User: The target is U6 snRNA-associated Sm-like protein LSm3 from Pezizomycotina.

Target sequence: MADVEDSTANPVNEPLDLVRLSLNEIVFVKLRGDRELQGRLHAYDSHCNLVLGEVEETIYVIDEDDETESVRTLKKQSEMLFVRGDSVVLISPQAQ

Starting binder: MTKEEKKELIKELVEEIKELYAVLYPDDLKDYDEDGDPDVMSMTEFLEMYEEAADDDSKSEDELDDLIRLLESVFEVLKKKLKEKLQ

Modelled complex:
């Protein structure tokens, strides 16, 4: 009982502090369902709803019809994307 | 600013953003995501979320400030994009 830390309840140490530092930077965003986006973080709110620009999504597609079982990649680009906070699993600054 | 002034600013920003977005992306004015993508929102859905929040009397002034900050950022980004397209 005396070991109950409020650090998990402290929003200052939550991922939003890291997100704030990434404003106007290129970030990597992992969504549920193994979706991954890369884009410039234009805005966010306390629920992790995101506004991204210069967005690229890499989609991996397995082509079973070719008998080669090869993996194709598709790139989906958006100039502006509004991401639901409920879907955000991870926001990571791009190390550059 | 008073709480009522903040709510009014939010609504004004939403309308300004709608106008800029329609100029920049006239083919993307859907009321909802037609493809059923559960992870993203249309511009309309996104802005309605913020308009509804501004009308929620239980929102604190700090929460309204958070909404304003986001909307101002979006507005400035759209203005910059429009300026770039007109050059």
């Amino acid at each position: 009982m005396a070991d109950v830390e409020d650090s998990t309840a402290n929003p200052v140490n939550e991922p939003l502090d890291l997100v704030r530092l990434s404003l106007n930077e290129i970030v990597f965003v992992k969504l549920r369902g193994d979706r991954e986006l890369q884009g410039r973080l234009h805005a966010y709110d306390s629920h992790c709803n995101l506004v991204l620009g210069e967005v690229e999504e890499t989609i991996y597609v397995i082509d079973e019809d070719d008998e080669t079982e090869s993996v194709r990649t598709l790139k989906k680009q958006s100039e502006m994307l509004f991401v639901r906070g409920d879907s955000v699993v991870l926001i990571s600054p791009q190390a550059q | 600013m008073t709480k009522e002034e903040k709510k009014e600013l939010i609504k004004e920003l939403v309308e300004e953003i709608k106008e800029l977005y329609a100029v920049l992306y006239p083919d993307d004015l859907k009321d909802y995501d037609e493809d059923g993508d559960p992870d993203v929102m249309s511009m309309t859905e996104f802005l309605e979320m913020y308009e509804e929040a501004a009308d929620d009397d239980s929102k604190s002034e700090d929460e309204l400030d958070d909404l304003i900050r986001l909307l101002e950022s979006v507005f400035e980004v759209l203005k910059k994009k429009l300026k770039e397209k007109l050059q």

Model: All structures and binding outcomes here are computed predictions, not measurements.

User: Should I prioritize R69Y/K85M when choosing which binders to make?

Model: No, predicted binding falls below the starting design's. Neither helix 4 position holds a steady target contact before or after. Elsewhere, binder Y21 loses target F82 and binder K81 loses target M80, so the cost may be indirect.

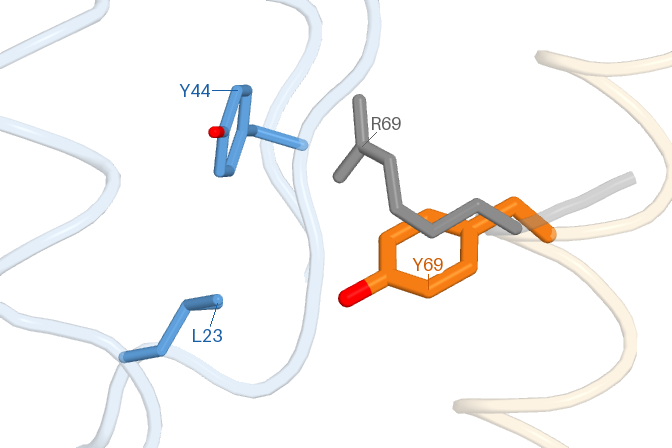
R69Y beside target L23 and Y44, with the old side chain gray, the new one orange and target residues blue. Only one of the repeated predictions is pictured each time, with dashes for its possible hydrogen bonds; the text follows the consensus of the predictions, so the two can differ.

User: Is binding preserved, improved, or reduced following D66E/L78R?

Model: Reduced, in the prediction. On helix 4, position 66 loses its hydrogen bond to the backbone of target S46, while position 78 trades nonpolar contact with target M80 for a salt bridge to target E79. Binder Y21 again loses target F82.

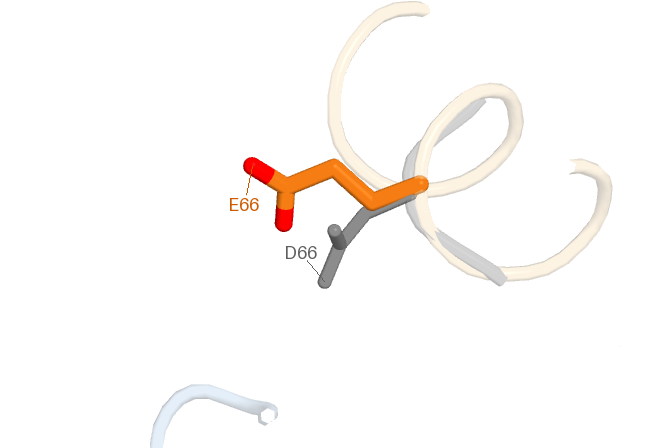
D66E, with the old binder overlaid on the new pose and no target residue near enough to draw.

User: What does Y25V/K81E do to the strength of the complex?

Model: It is predicted to weaken it. Valine gives up the loop tyrosine's hydrogen bond and packing with target E79. Position 81, formerly against target M80, now puts a negative charge near that same glutamate, probably repelling it. Binder Y21 also leaves target F82.

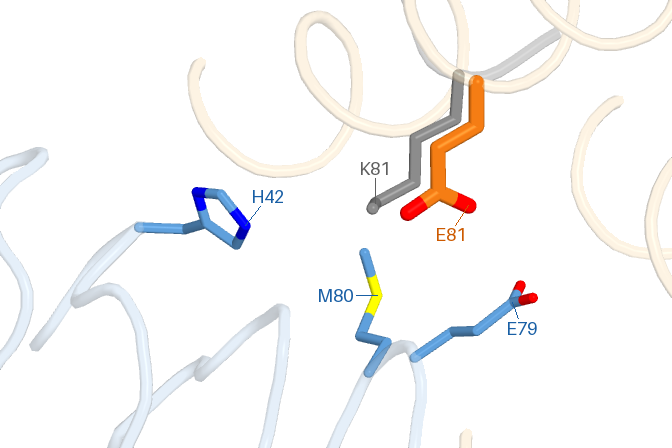
K81E with target H42, E79 and M80.

User: Does D39W/M41I deserve priority?

Model: Not particularly; predicted binding is about unchanged. Tryptophan forfeits salt bridges to target R32 and R35, but lies against the former and hydrogen-bonds to its backbone. Loop positions 39 and 41 keep their backbone hydrogen bonds to target R84 and F82, respectively, which may explain the tolerance.

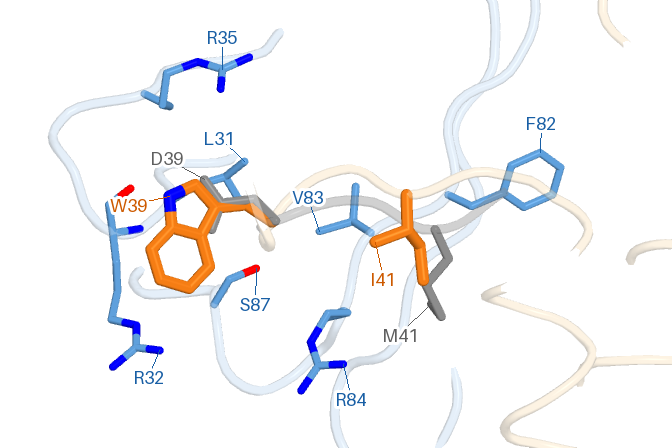
D39W/M41I with target R32, R35, F82 and R84.

User: How does binding fare following D39E/D66Q?

Model: It is reduced in the model. The longer glutamate keeps the salt bridge to target R35 but loses the bridge to target R32 and the hydrogen bond to target S87. Glutamine only grazes target S46, where aspartate made a hydrogen bond.

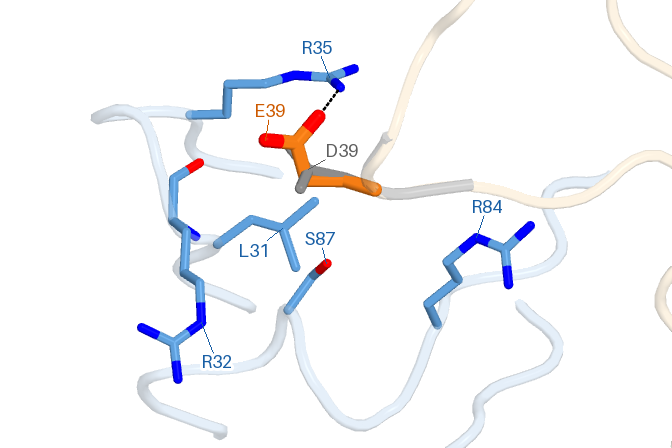
D39E with target L31, R32, R35, R84 and S87.

User: What does L78F/K85E do to the complex's strength?

Model: Nothing notable is predicted. Phenylalanine takes over leucine's nonpolar contact with target M80, and position 85 still has no steady partner.

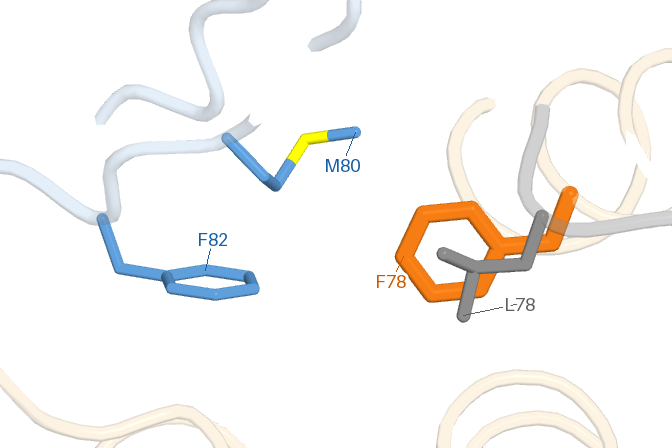
L78F with target M80 and F82.

User: Should I prioritize V40L/L70M?

Model: Yes, predicted binding rises, making this variant the running best. In the loop, leucine keeps valine's contact with target L81 and adds target V83. On helix 4, methionine retains target A43 and Y44 and exchanges target D45 for N49 and V51. Binder D66 also gains a hydrogen bond to target S46. Longer nonpolar side chains seem to fit better, though neither mutation is tested alone.

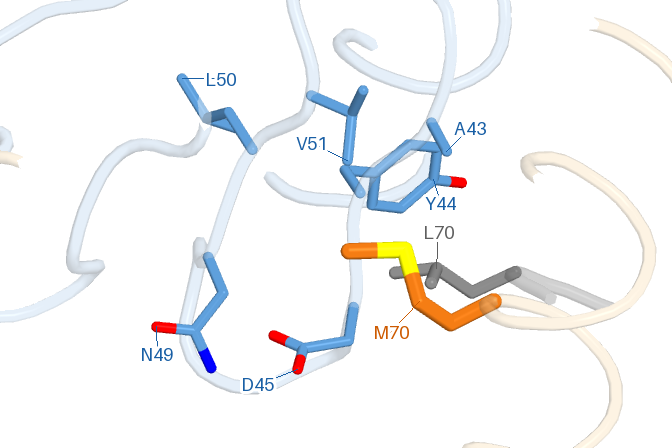
L70M with target A43, Y44, D45, N49 and V51.

User: Is binding preserved, improved, or reduced on adding D39S/M43R to the running best?

Model: Predicted binding is reduced. Serine keeps the backbone pairing but loses the salt bridge to target R35 and the hydrogen bond to target S87. On helix 3, arginine merely brushes target F82, whose nonpolar ring probably suited the methionine resting there.

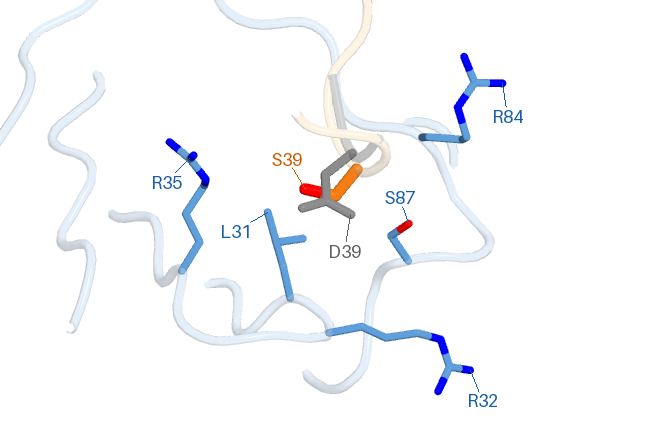
D39S with target L31, R35, R84 and S87.

User: How does M70D/V77W affect the strength of the complex?

Model: The model says it weakens. Of methionine's partners, aspartate keeps only target A43, and binder Y50 and D66 lose their hydrogen bonds to target D45 and S46. A short, charged residue likely fits poorly here. Tryptophan, further along helix 4, extends from target H42 to E54 and M80 without rescuing the variant.

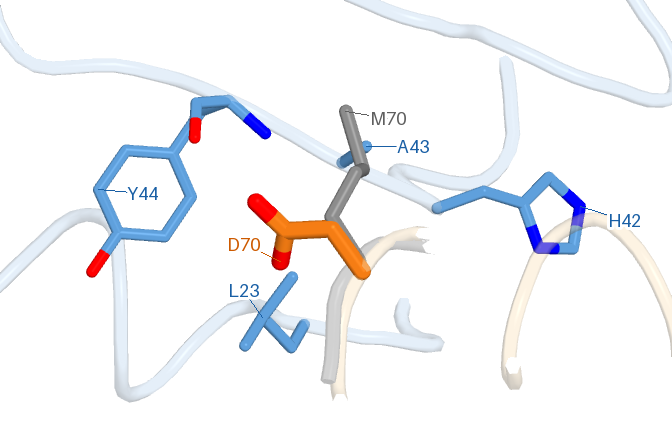
M70D with target L23, H42, A43 and Y44, the old binder overlaid on the new pose.

User: Is V74A/L78A worth prioritizing?

Model: There is no particular reason; computed binding stays about level. These helix 4 positions lose their hold on target V51 and M80, but binder Y21 and Y25 settle against that methionine, perhaps compensating.

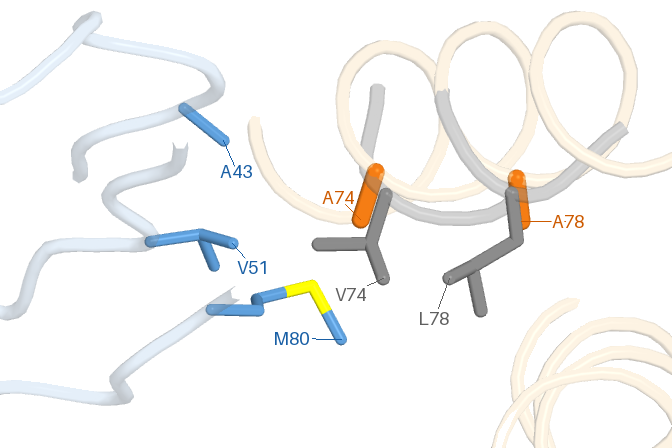
V74A/L78A with target A43, V51 and M80.

User: What happens to binding following F46W/R69Q?

Model: It is predicted to be reduced. Tryptophan on helix 3 meets target V51 and F82 as phenylalanine did, and position 69 remains unengaged. However, binder D66 loses its hydrogen bonds to target S46 and binder M70 leaves target N49, so the larger ring may disturb its neighbors.

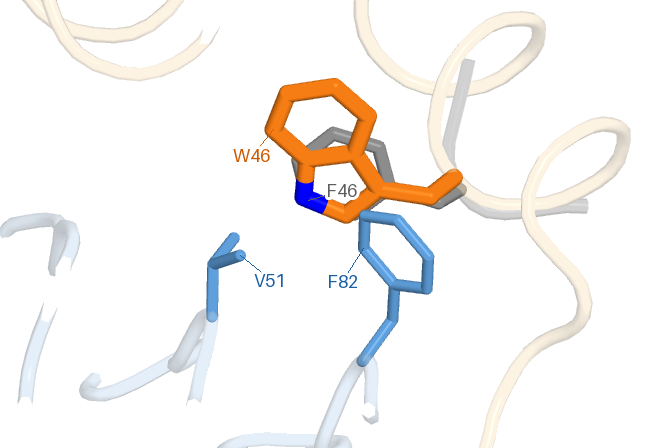
F46W with target V51 and F82.

User: What does Y21V/K85G do to the strength of the complex?

Model: It weakens it greatly in the prediction. Valine on helix 1 no longer reaches target F82, and binder M49 loses target N49. Losing the aromatic contact is a plausible cause, though glycine, at a position with no steady target contact, could also destabilize helix 4.

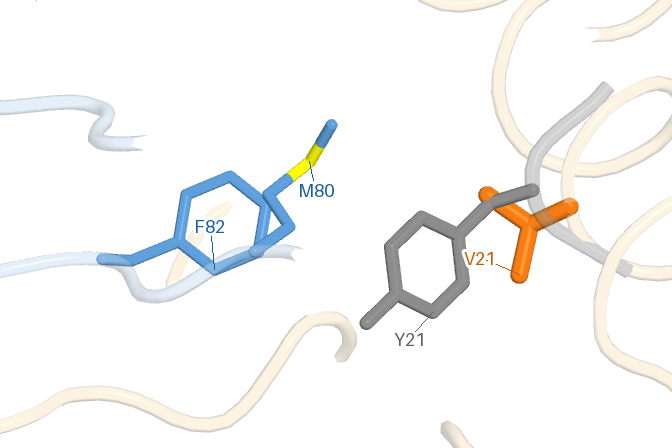
Y21V with target M80 and F82.

User: Should I give M43F/R69F priority?

Model: Yes, modelled binding rises, and both mutations join the running best. Binder F43 replaces methionine against target F82, while the previously unengaged position 69 now meets target Y44. Pairing aromatic rings may help at either site.

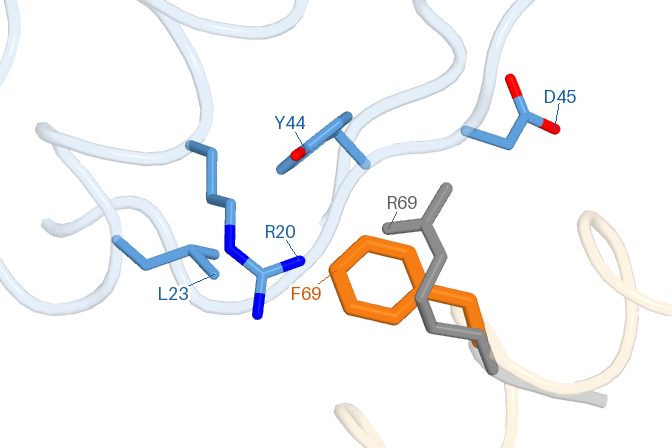
R69F with target R20, L23, Y44 and D45.

User: Is binding preserved, improved, or reduced following Y25F/V74T?

Model: Preserved, by prediction. Phenylalanine lies against target E79 and M80 as tyrosine did, suggesting the hydroxyl is dispensable. Threonine only skims target A43 and V51, loosening valine's contact with the latter.

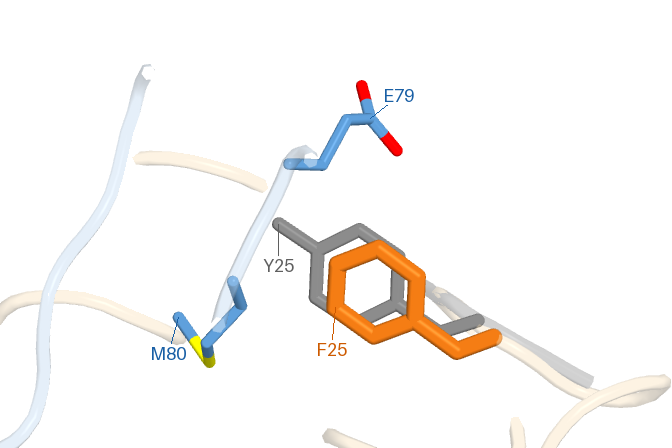
Y25F with target E79 and M80.

User: What does P38E/F69Y do to the complex's strength?

Model: It is expected to weaken it. Position 69 loses target Y44, perhaps because the added hydroxyl fits poorly. Glutamate gains a backbone hydrogen bond to target S87, which proline hardly reached, but removing proline may loosen the loop.

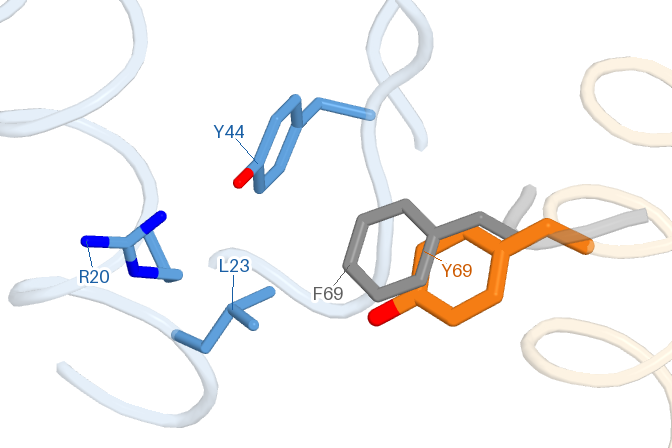
F69Y with target R20, L23 and Y44.

User: Would you prioritize E12K/V74T?

Model: Not especially; predicted binding is much the same. Position 12 on helix 1 makes no steady target contact with either charge, and threonine again sits loosely by target V51.

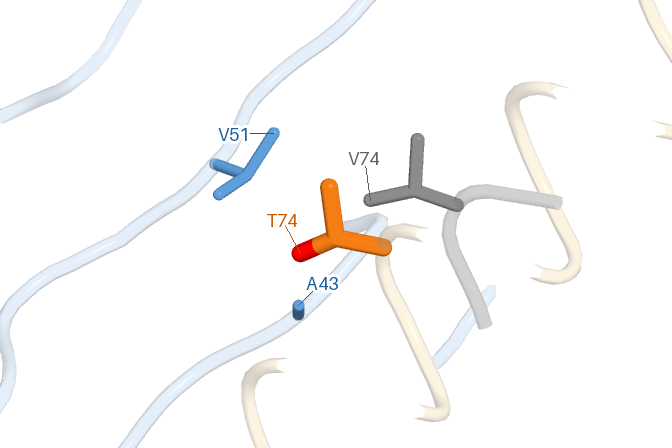
V74T with target A43 and V51.

User: Is binding preserved, improved, or reduced following V74T/K81M?

Model: Preserved in the model. Methionine touches target H42 and M80 as lysine did, suggesting that reach matters more than positive charge there. Threonine's lighter contact with target V51 again appears tolerated.

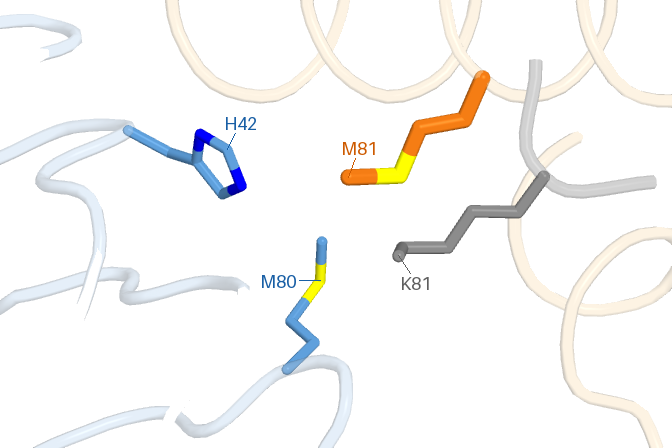
K81M with target H42 and M80.

User: Which design comes out best, and what does this target want from a binder?

Model: The best carries V40L/M43F/R69F/L70M and is predicted to bind far better than the start.

Final binder: MTKEEKKELIKELVEEIKELYAVLYPDDLKDYDEDGDPDLMSFTEFLEMYEEAADDDSKSEDELDDLIFMLESVFEVLKKKLKEKLQ

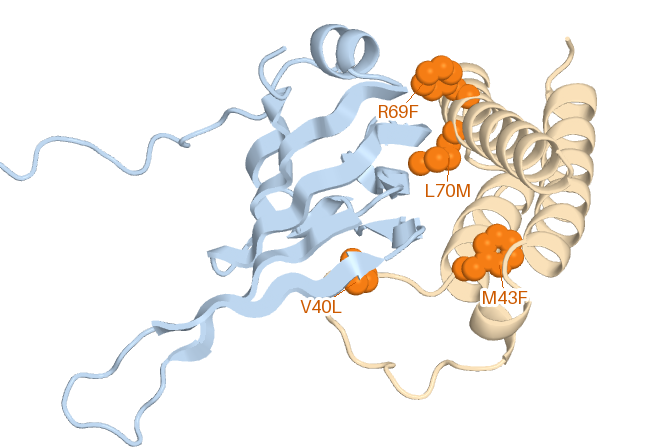
The final complex, with the target pale blue, the binder pale orange and the side chains of V40L/M43F/R69F/L70M as orange spheres.

The predictions favor aromatic residues around target F82, supplied by binder Y21, F43 and F46. They also favor nonpolar reach: binder L40 against target L81 and V83, binder F69 against target Y44, and binder M70 across target A43, N49 and V51. Polar support comes from backbone pairing at binder 39 and 41, the salt bridge from binder D39 to target R35, and hydrogen bonds from binder D66 to target S46. Tryptophan at binder 39, smaller residues at 74, and alanine or phenylalanine at 78 appear tolerated.

The predictions disfavor binders with valine at 21 or 25, serine or glutamate at 39, longer side chains at 66, tryptophan at 46, tyrosine at 69, arginine at 43 or 78, or an acid at 70 or 81. Because every variant pairs two mutations, these preferences at single positions remain inferences.